# Fitting a helical minibinder to a DinB family protein

How does a small helical protein grip a surface that mixes aromatic rings, charged side chains and exposed loop backbone? Covering the rings hides greasy surface from water, but any polar group buried along the way needs a new partner. That is the problem posed by this site on a DinB family protein from the Bacteroidota/Chlorobiota group.

Target sequence: MENISSAFRSQYIGALTMLKNSIIACPDEVWNDSSYGNRFWHLSYHALFFTAFYLSPSMGKSNLWEKCRKTYHALSKWESEPDYDPEQNIPYTKEELLEFHDFIIARLDIAFDELPLDSPSGFPWISFNKFHLHIYNLRHLQHHTGQLSERIRQVTGEGVAWVGKG

Starting 63-residue minibinder: NEEAIKMVKELAEDFSIEQLEIYAGILKDQIEEVKDEGDDDDVEFLEDLLAIIIEELKKKQQQ

Modelled complex:
């Protein structure tokens, strides 16, 4: 019988593979295309960032990818950061975001050994436990991956293949 | 909430300037999201956490 941690890891790998394949498949002219509500590279970064962040043991023990930029997690302007304008963001390259993907894959090897799934989430604004957080995190990751894979299908005529597990 | 505030106070002293900047940005983003939902008690809690991060960031930037 497969345990809960290996099921989570399998589903994270499946979703991350679909995100990776979407990044690879994205045409160069689509990568930073401003005609969409959110730039392809920016949605990709946002999804990768929060996947990695919520895979961390806690806010206090989060291991950030060394190339994270302080405001880039936010897809929109917000009032308490008036100098932040996502339209002025410098895009990450595909190679950089594939590096971020690989960073997260490496974290998956140890993430489920760090704390029990019935532990608190480790993030002050997340009131539910680790088990529930992984469901939330997977849902968020797949939500944005779906947006990106649909954009690829609309532009190229072919979708990114479904990956049911990793 | 009081335990989370205590935890962040203790941990913030060990954060780098880069970590403090990123965490402040995440908290600012969360505050705006929760304000849109209208939960004033959660906003106050998050603002307390943000204040801790900002104070430590200012302290480290002066060293």
């Amino acid at each position: 019988m497969e345990n809960i941690s290996s099921a989570f890891r399998s589903q994270y790998i499946g979703a991350l593979t679909m995100l990776k394949n979407s990044i690879i498949a994205c045409p160069d002219e689509v990568w930073n295309d401003s005609s969409y509500g959110n730039r392809f590279w920016h949605l990709s970064y946002h999804a990768l960032f929060f996947t990695a962040f919520y895979l961390s043991p806690s806010m206090g023990k989060s291991n950030l990818w060394e190339k994270c930029r302080k405001t880039y997690h936010a897809l929109s302007k917000w009032e308490s950061e008036p100098d932040y304008d996502p339209e002025q963001n410098i895009p990450y390259t595909k190679e950089e975001l594939l590096e971020f993907h690989d960073f997260i894959i490496a974290r998956l090897d140890i993430a489920f050994d760090e704390l029990p799934l019935d532990s608190p989430s480790g993030f002050p604004w997340i009131s539910f436990n680790k088990f529930h957080l992984h469901i939330y995190n997977l849902r968020h990751l797949q939500h944005h991956t779906g947006q990106l894979s649909e954009r690829i299908r609309q532009v190229t005529g072919e979708g990114v293949a479904w990956v049911g597990k990793g | 909430n009081e335990e989370a505030i205590k935890m962040v106070k203790e941990l913030a002293e060990d954060f780098s300037i880069e970590q403090l900047e990123i965490y402040a940005g995440i908290l600012k983003d969360q505050i705006e999201e929760v304000k849109d939902e209208g939960d004033d008690d959660d906003v106050e809690f998050l603002e307390d956490l943000l204040a801790i991060i900002i104070e430590e960031l200012k302290k480290k930037q002066q060293q």

All structures here, and all verdicts on binding, are computed rather than measured. Each mutant is made from the best design so far, the baseline, and its mutations carry forward only if it is predicted to do better.

## Helix 3 and the target's proline

The first mutant combines F45L and L49K in the binder's third helix, where both original residues rest against target P124. With these mutations, predicted binding comes out weaker than for the starting design. The mutant cannot be placed reliably on the target, so any explanation is tentative, but a smaller side chain and a new charge may make a poorer cover for proline's nonpolar ring.

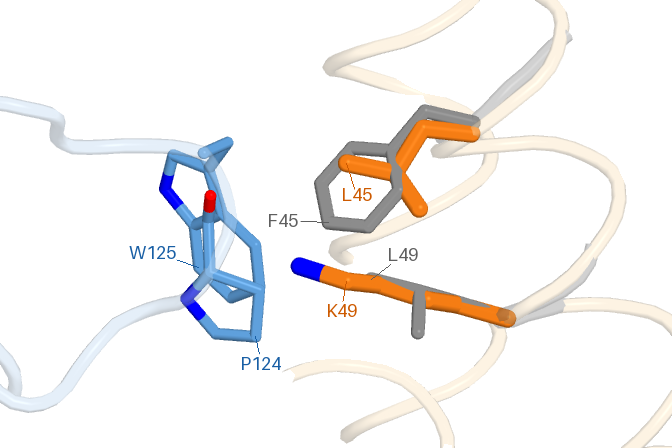
Binder mutations F45L and L49K, laid onto the earlier pose near target P124 and W125, with old side chains gray, new ones orange and target residues blue. In every panel, a dashed line is a polar contact in that particular model; a bond that most other predictions lack is treated as absent in the text.

## Helix 2 and its neighbors

Y23H changes a binder tyrosine that lies against target M59 and hydrogen bonds to both the M59 backbone and target S62. The binder with Y23H is predicted to bind more avidly, and it becomes the baseline. Histidine keeps the contact and backbone bond with M59, gives up S62 and meets target F53. The smaller ring may let the binder settle closer, since binder V8 and L11 now reach M59 too.

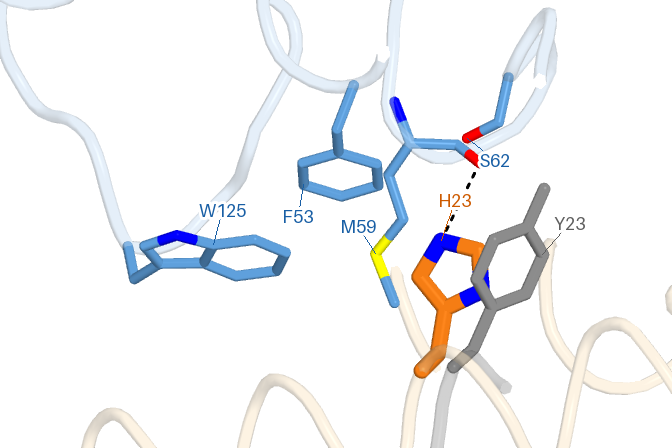
Y23H among target F53, M59, S62 and W125.

G25D and E32I come next. Binder G25 hydrogen bonds through its backbone to target H73, while E32 touches target W78 and E79 and bonds to the latter's backbone despite their like charges. This variant is expected to bind far less avidly than the baseline. No dependable pose emerges, though an aspartate pressed against the target's loop could be costly to strip of water.

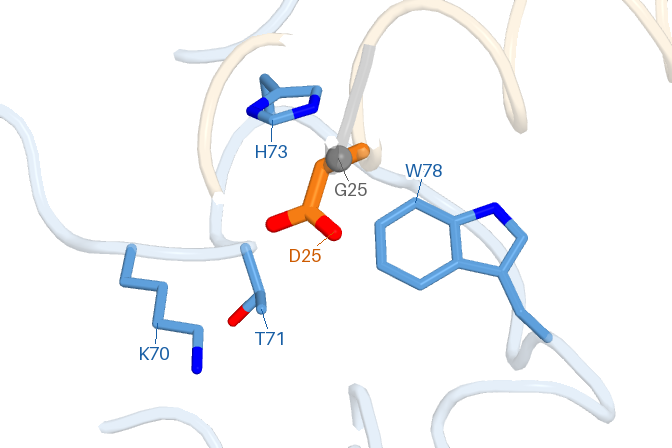
G25D beside target K70, T71, H73 and W78.

V8W enlarges a helix 1 residue touching target M59 and P124, and H23A removes the ring next to target F53 and M59. Owing to the pair, the modelled complex weakens. Binder W8 reaches target P124 and W125, but A23 only grazes M59, and binder L11 loses target M59 and G60. The new tryptophan contact apparently cannot make up for the looser fit around M59.

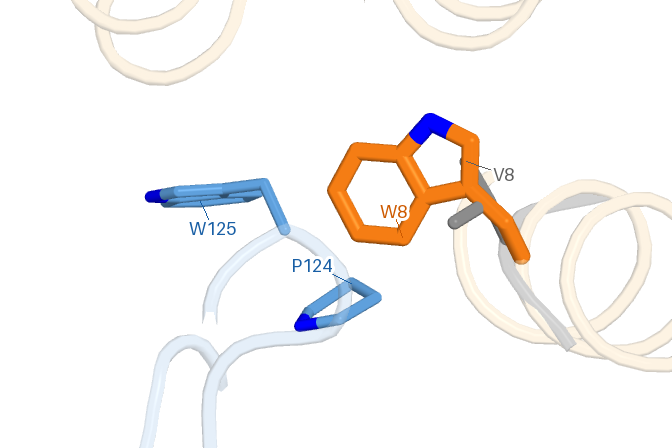
V8W near target P124 and W125, with the old binder laid onto the new pose.

E21S replaces the binder's salt bridge partner for target K70, while G25R puts a long, charged side chain on the glycine bonded to target H73. With both, computed binding comes out far weaker than for the baseline. The bound arrangement is uncertain; arginine may crowd a spot where the helix runs close to the target.

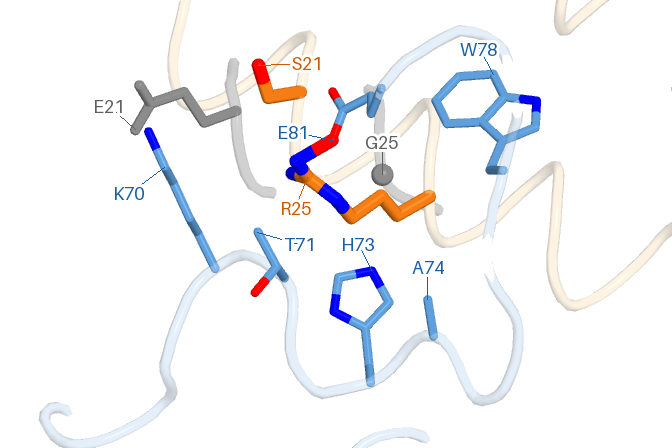
E21S and G25R near target K70, T71, H73 and W78.

G25S changes the same glycine, alongside D29I at an aspartate that only brushes target F50, H73, A74 and W78. This binder is predicted to bind far more avidly than the baseline, and both mutations are kept. S25 hydrogen bonds to the backbone of target K70, and I29 nestles against all four residues that aspartate skimmed. A small hydroxyl plausibly suits the loop backbone, and a hydrocarbon the aromatic patch, though their contributions cannot be separated.

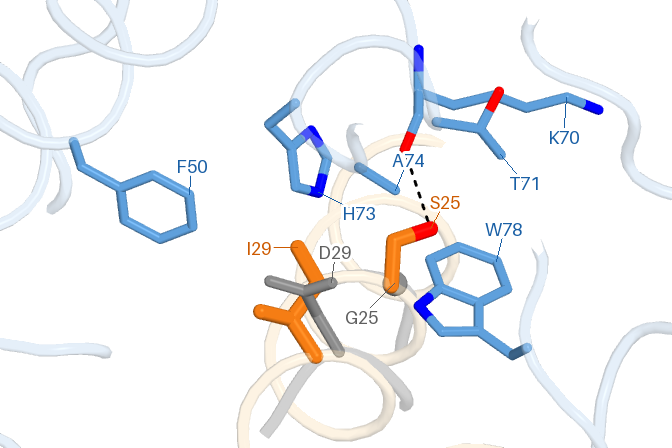
G25S and D29I with target F50, K70, H73, A74 and W78.

## Around the rim of the site

F15M alters the binder loop residue covering target M59 and G60, and E21Q neutralizes the partner of target K70. The variant is expected to bind much less avidly than the baseline. M15 retains only M59, Q21 touches K70 without a salt bridge, and binder I22 loses its backbone bond to target H73. A flexible methionine may be a poor substitute for a flat ring lying over glycine.

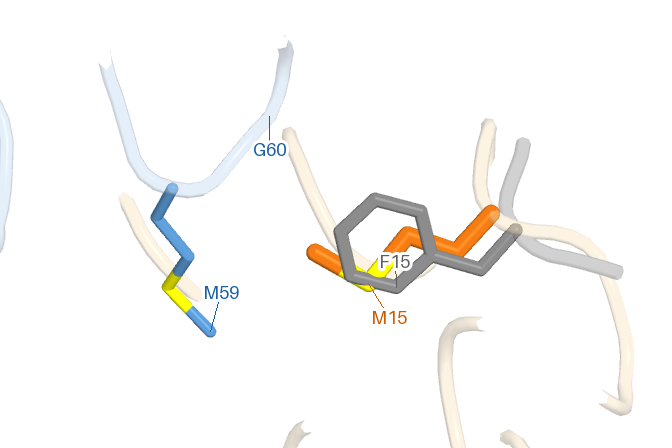
F15M next to target M59 and G60.

E32Q changes a glutamate near target E79, while L46V shortens a leucine resting on target W125. Owing to these mutations, the complex is predicted to strengthen, and both join the baseline. Each new side chain makes only glancing contact, but binder L49 now meets W125. Relief of repulsion between the glutamates is a reasonable explanation, although repacking around the tryptophan could also contribute.

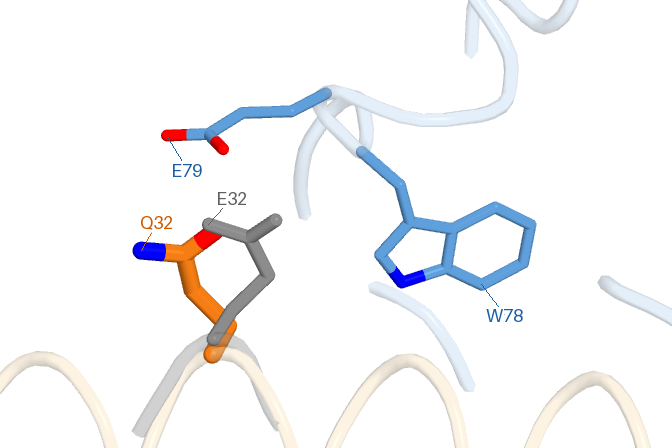
E32Q beside target W78 and E79.

E21Y, on its own, replaces the glutamate paired with target K70. Predicted binding comes out about equal to the baseline, which keeps E21. Tyrosine still lies along the lysine, so the salt bridge seems replaceable, at least by a large ring. That casts some suspicion on G25R and F15M in the earlier pairs.

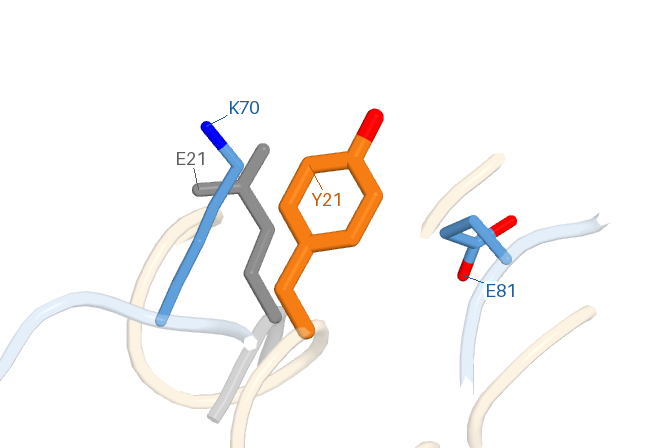
E21Y near target K70 and E81.

L11R puts a charge where leucine covers target M59 and G60, and F45L trims a ring in light contact with target P124 and W125. The resulting binder is predicted to bind far less avidly than the baseline. R11 loses M59 and sits near target K61, while binder F15 also slips off M59. Charge repulsion and lost nonpolar cover probably hurt, and F45L may add to the cost.

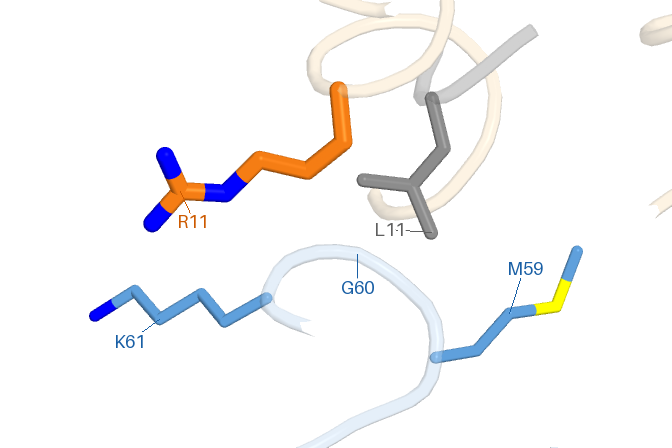
L11R with target M59, G60 and K61.

E18R and D42Q replace two acidic binder residues: E18 scarcely reaches target C68, and D42 has no consistent partner. This variant is expected to bind more avidly, and it becomes the baseline. R18 hydrogen bonds to the backbone of target W65, E66 and C68, and Q42 to that of target W125. Both new side chains can donate hydrogen bonds to carbonyl oxygens, which carboxylates cannot, and either or both may account for the gain.

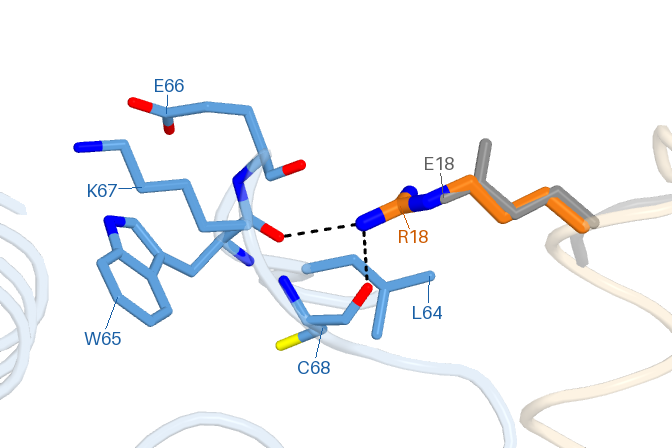
E18R alongside target L64, W65, E66, K67 and C68.

## The aromatic patch and its flanks

I26Y enlarges a binder residue seated against target F49, F50 and F53, while Q42W replaces the glutamine bonded to target W125. Owing to the pair, the modelled complex weakens sharply. No convincing pose remains to inspect. Tyrosine may be too bulky for the space among the phenylalanines, and tryptophan may not reproduce glutamine's bond.

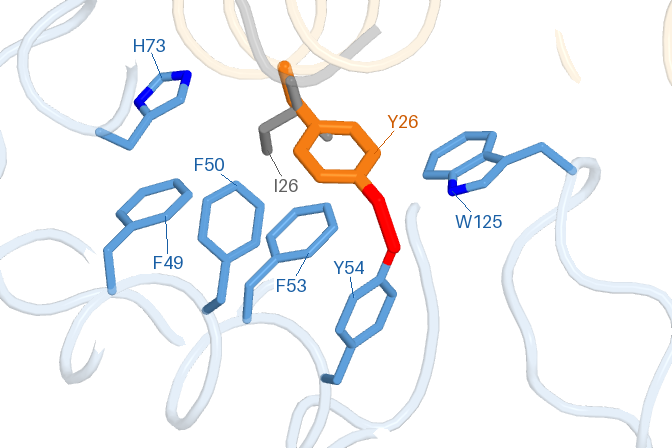
I26Y among target F49, F50, F53, Y54, H73 and W125.

I29V shortens the isoleucine touching target F50, H73 and A74, and L49K puts a charge in place of the leucine on target W125. With these, computed binding comes out far weaker than for the baseline. V29 touches target A74 and W78 but misses F50 and H73, and K49 finds no lasting contact. The likely cost is lost hydrophobic contact in two places.

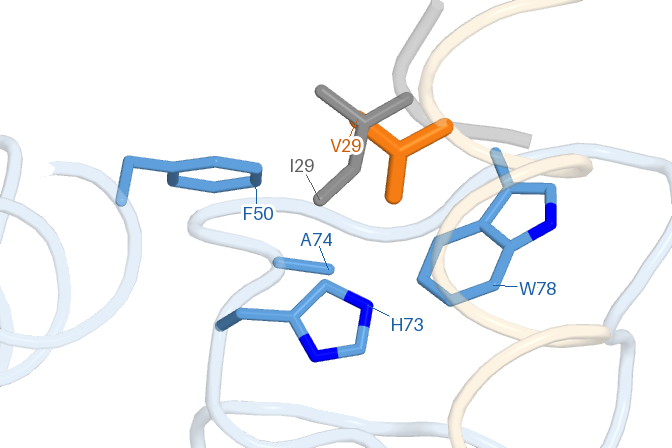
I29V facing target F50, H73, A74 and W78.

I29Y alone offers target F50, H73 and A74 a ring in place of that isoleucine. This binder is predicted to bind less avidly than the baseline. Tyrosine keeps all three neighbors, but binder I22 loses target F49, binder S25 trades packing against H73 for a hydrogen bond, and the salt bridge to target K70 breaks. The larger side chain seems to fit only by shifting the helix.

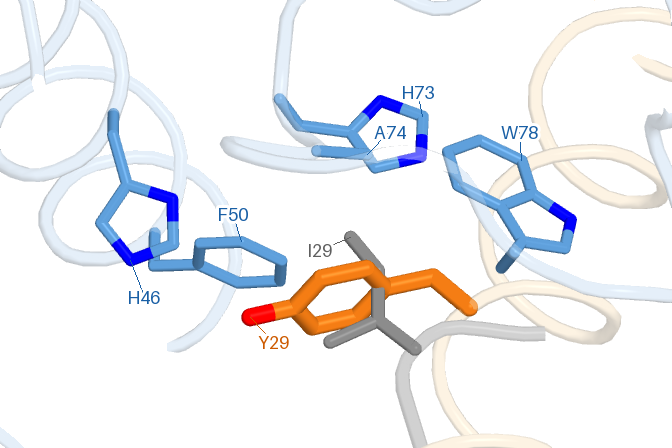
I29Y with target H46, F50, H73, A74 and W78.

L11F changes the leucine over target M59 and G60, and I26E makes the residue facing target F49, F50 and F53 acidic. The variant is expected to bind much less avidly than the baseline. F11 keeps both partners, whereas E26 loses F49 and binder I29 loses F50. Burying a carboxylate among phenylalanines is the more obvious liability, though it is not tested alone.

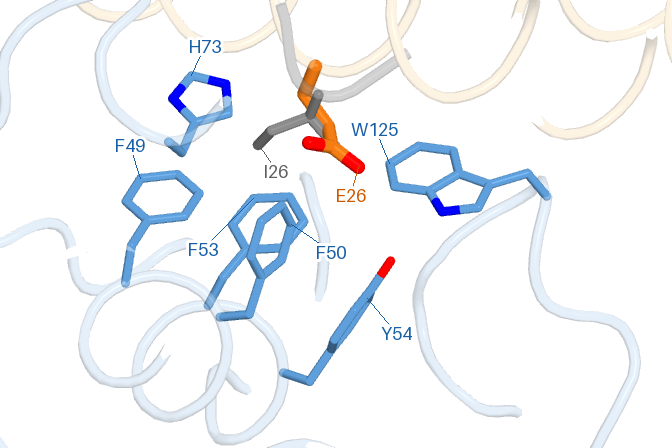
I26E among target F49, F50, F53, Y54, H73 and W125.

F15L removes the ring on target M59 and G60, while I29M puts an unbranched chain at the position facing target F50, H73 and A74. Owing to these mutations, the complex is expected to weaken greatly. L15 merely skims G60, binder L11 loses M59, and M29 loses H73. Both replacements are hydrophobic, which suggests that shape matters as well as greasiness.

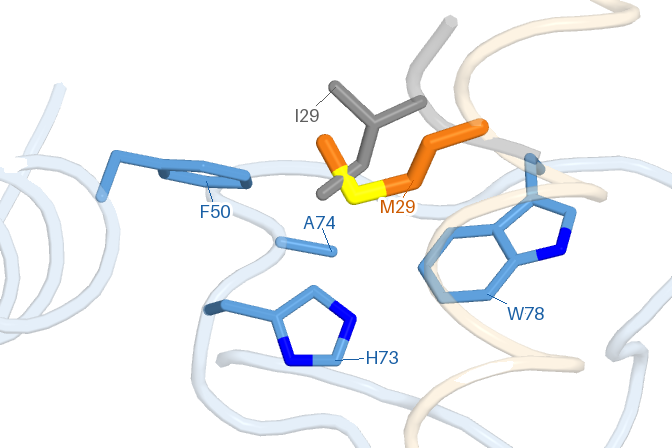
I29M beside target F50, H73, A74 and W78.

Q42I and F45L change the helix 3 residues that bond to the backbone of target W125 and lean on target P124, respectively. With them, predicted binding comes out far weaker than for the baseline. Both new side chains make only faint contact. Isoleucine's side chain cannot hydrogen bond and leucine has less reach than phenylalanine, so the helix probably loses some of its hold on this loop.

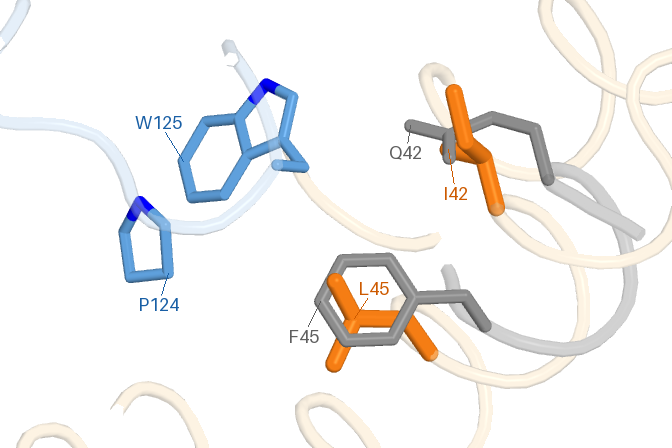
Q42I and F45L near target P124 and W125.

F15W enlarges the ring over target M59 and G60, and I53Q makes a binder residue at the fringe of M59 polar. The binder with both is predicted to bind far less avidly than the baseline. The new residues keep their predecessors' contacts, but binder V8 loses M59, and L11 loses M59 and G60. The bigger ring may wedge helix 1 away from the target.

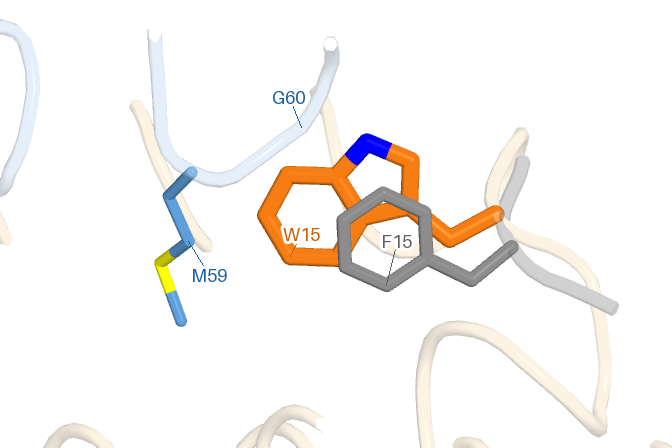
F15W next to target M59 and G60.

## The whole interface

The best design carries E18R, Y23H, G25S, D29I, E32Q, D42Q and L46V. It has a confidently modelled interface and is predicted to bind far better than the starting design.

Its sequence: NEEAIKMVKELAEDFSIRQLEIHASILKIQIQEVKDEGDDDQVEFVEDLLAIIIEELKKKQQQ

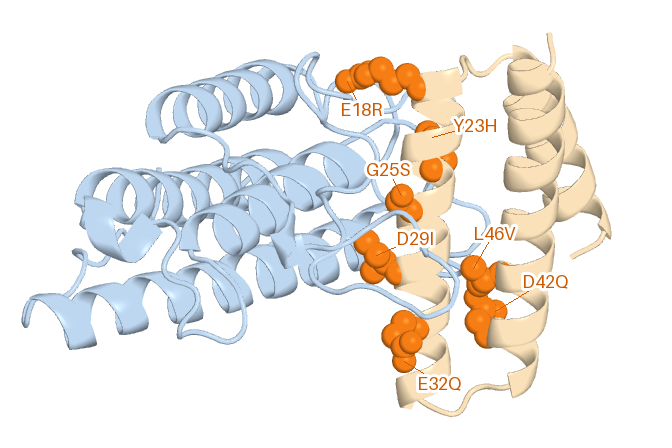
The final complex, with the target pale blue, the binder pale orange and side chains that differ from the start as orange spheres.

The predictions favor a closely fitted hydrophobic center on helix 2, with binder I22, I26 and I29 covering target F49, F50 and F53. Beside them, histidine is preferred to tyrosine at binder position 23, and a small serine at 25 reaches the target's backbone. On the flanks, binder V8, L11 and F15 cover target M59 and its surroundings, while F45 and L49 meet target P124 and W125. At the rim, the favored designs have hydrogen bond donors at binder positions 18 and 42 and a neutral, polar residue at 32. Position 21 accepts either glutamate or tyrosine.

Most mutations come in pairs, so individual blame is uncertain. Still, the predictions argue against charges at binder positions 11, 25, 26 and 49, larger rings at 15, 26 and 29, and smaller side chains at 15, 29 and 45. They favor nonpolar side chains of matching shape over the target's greasy patches, and hydrogen bond donors where its loops expose backbone.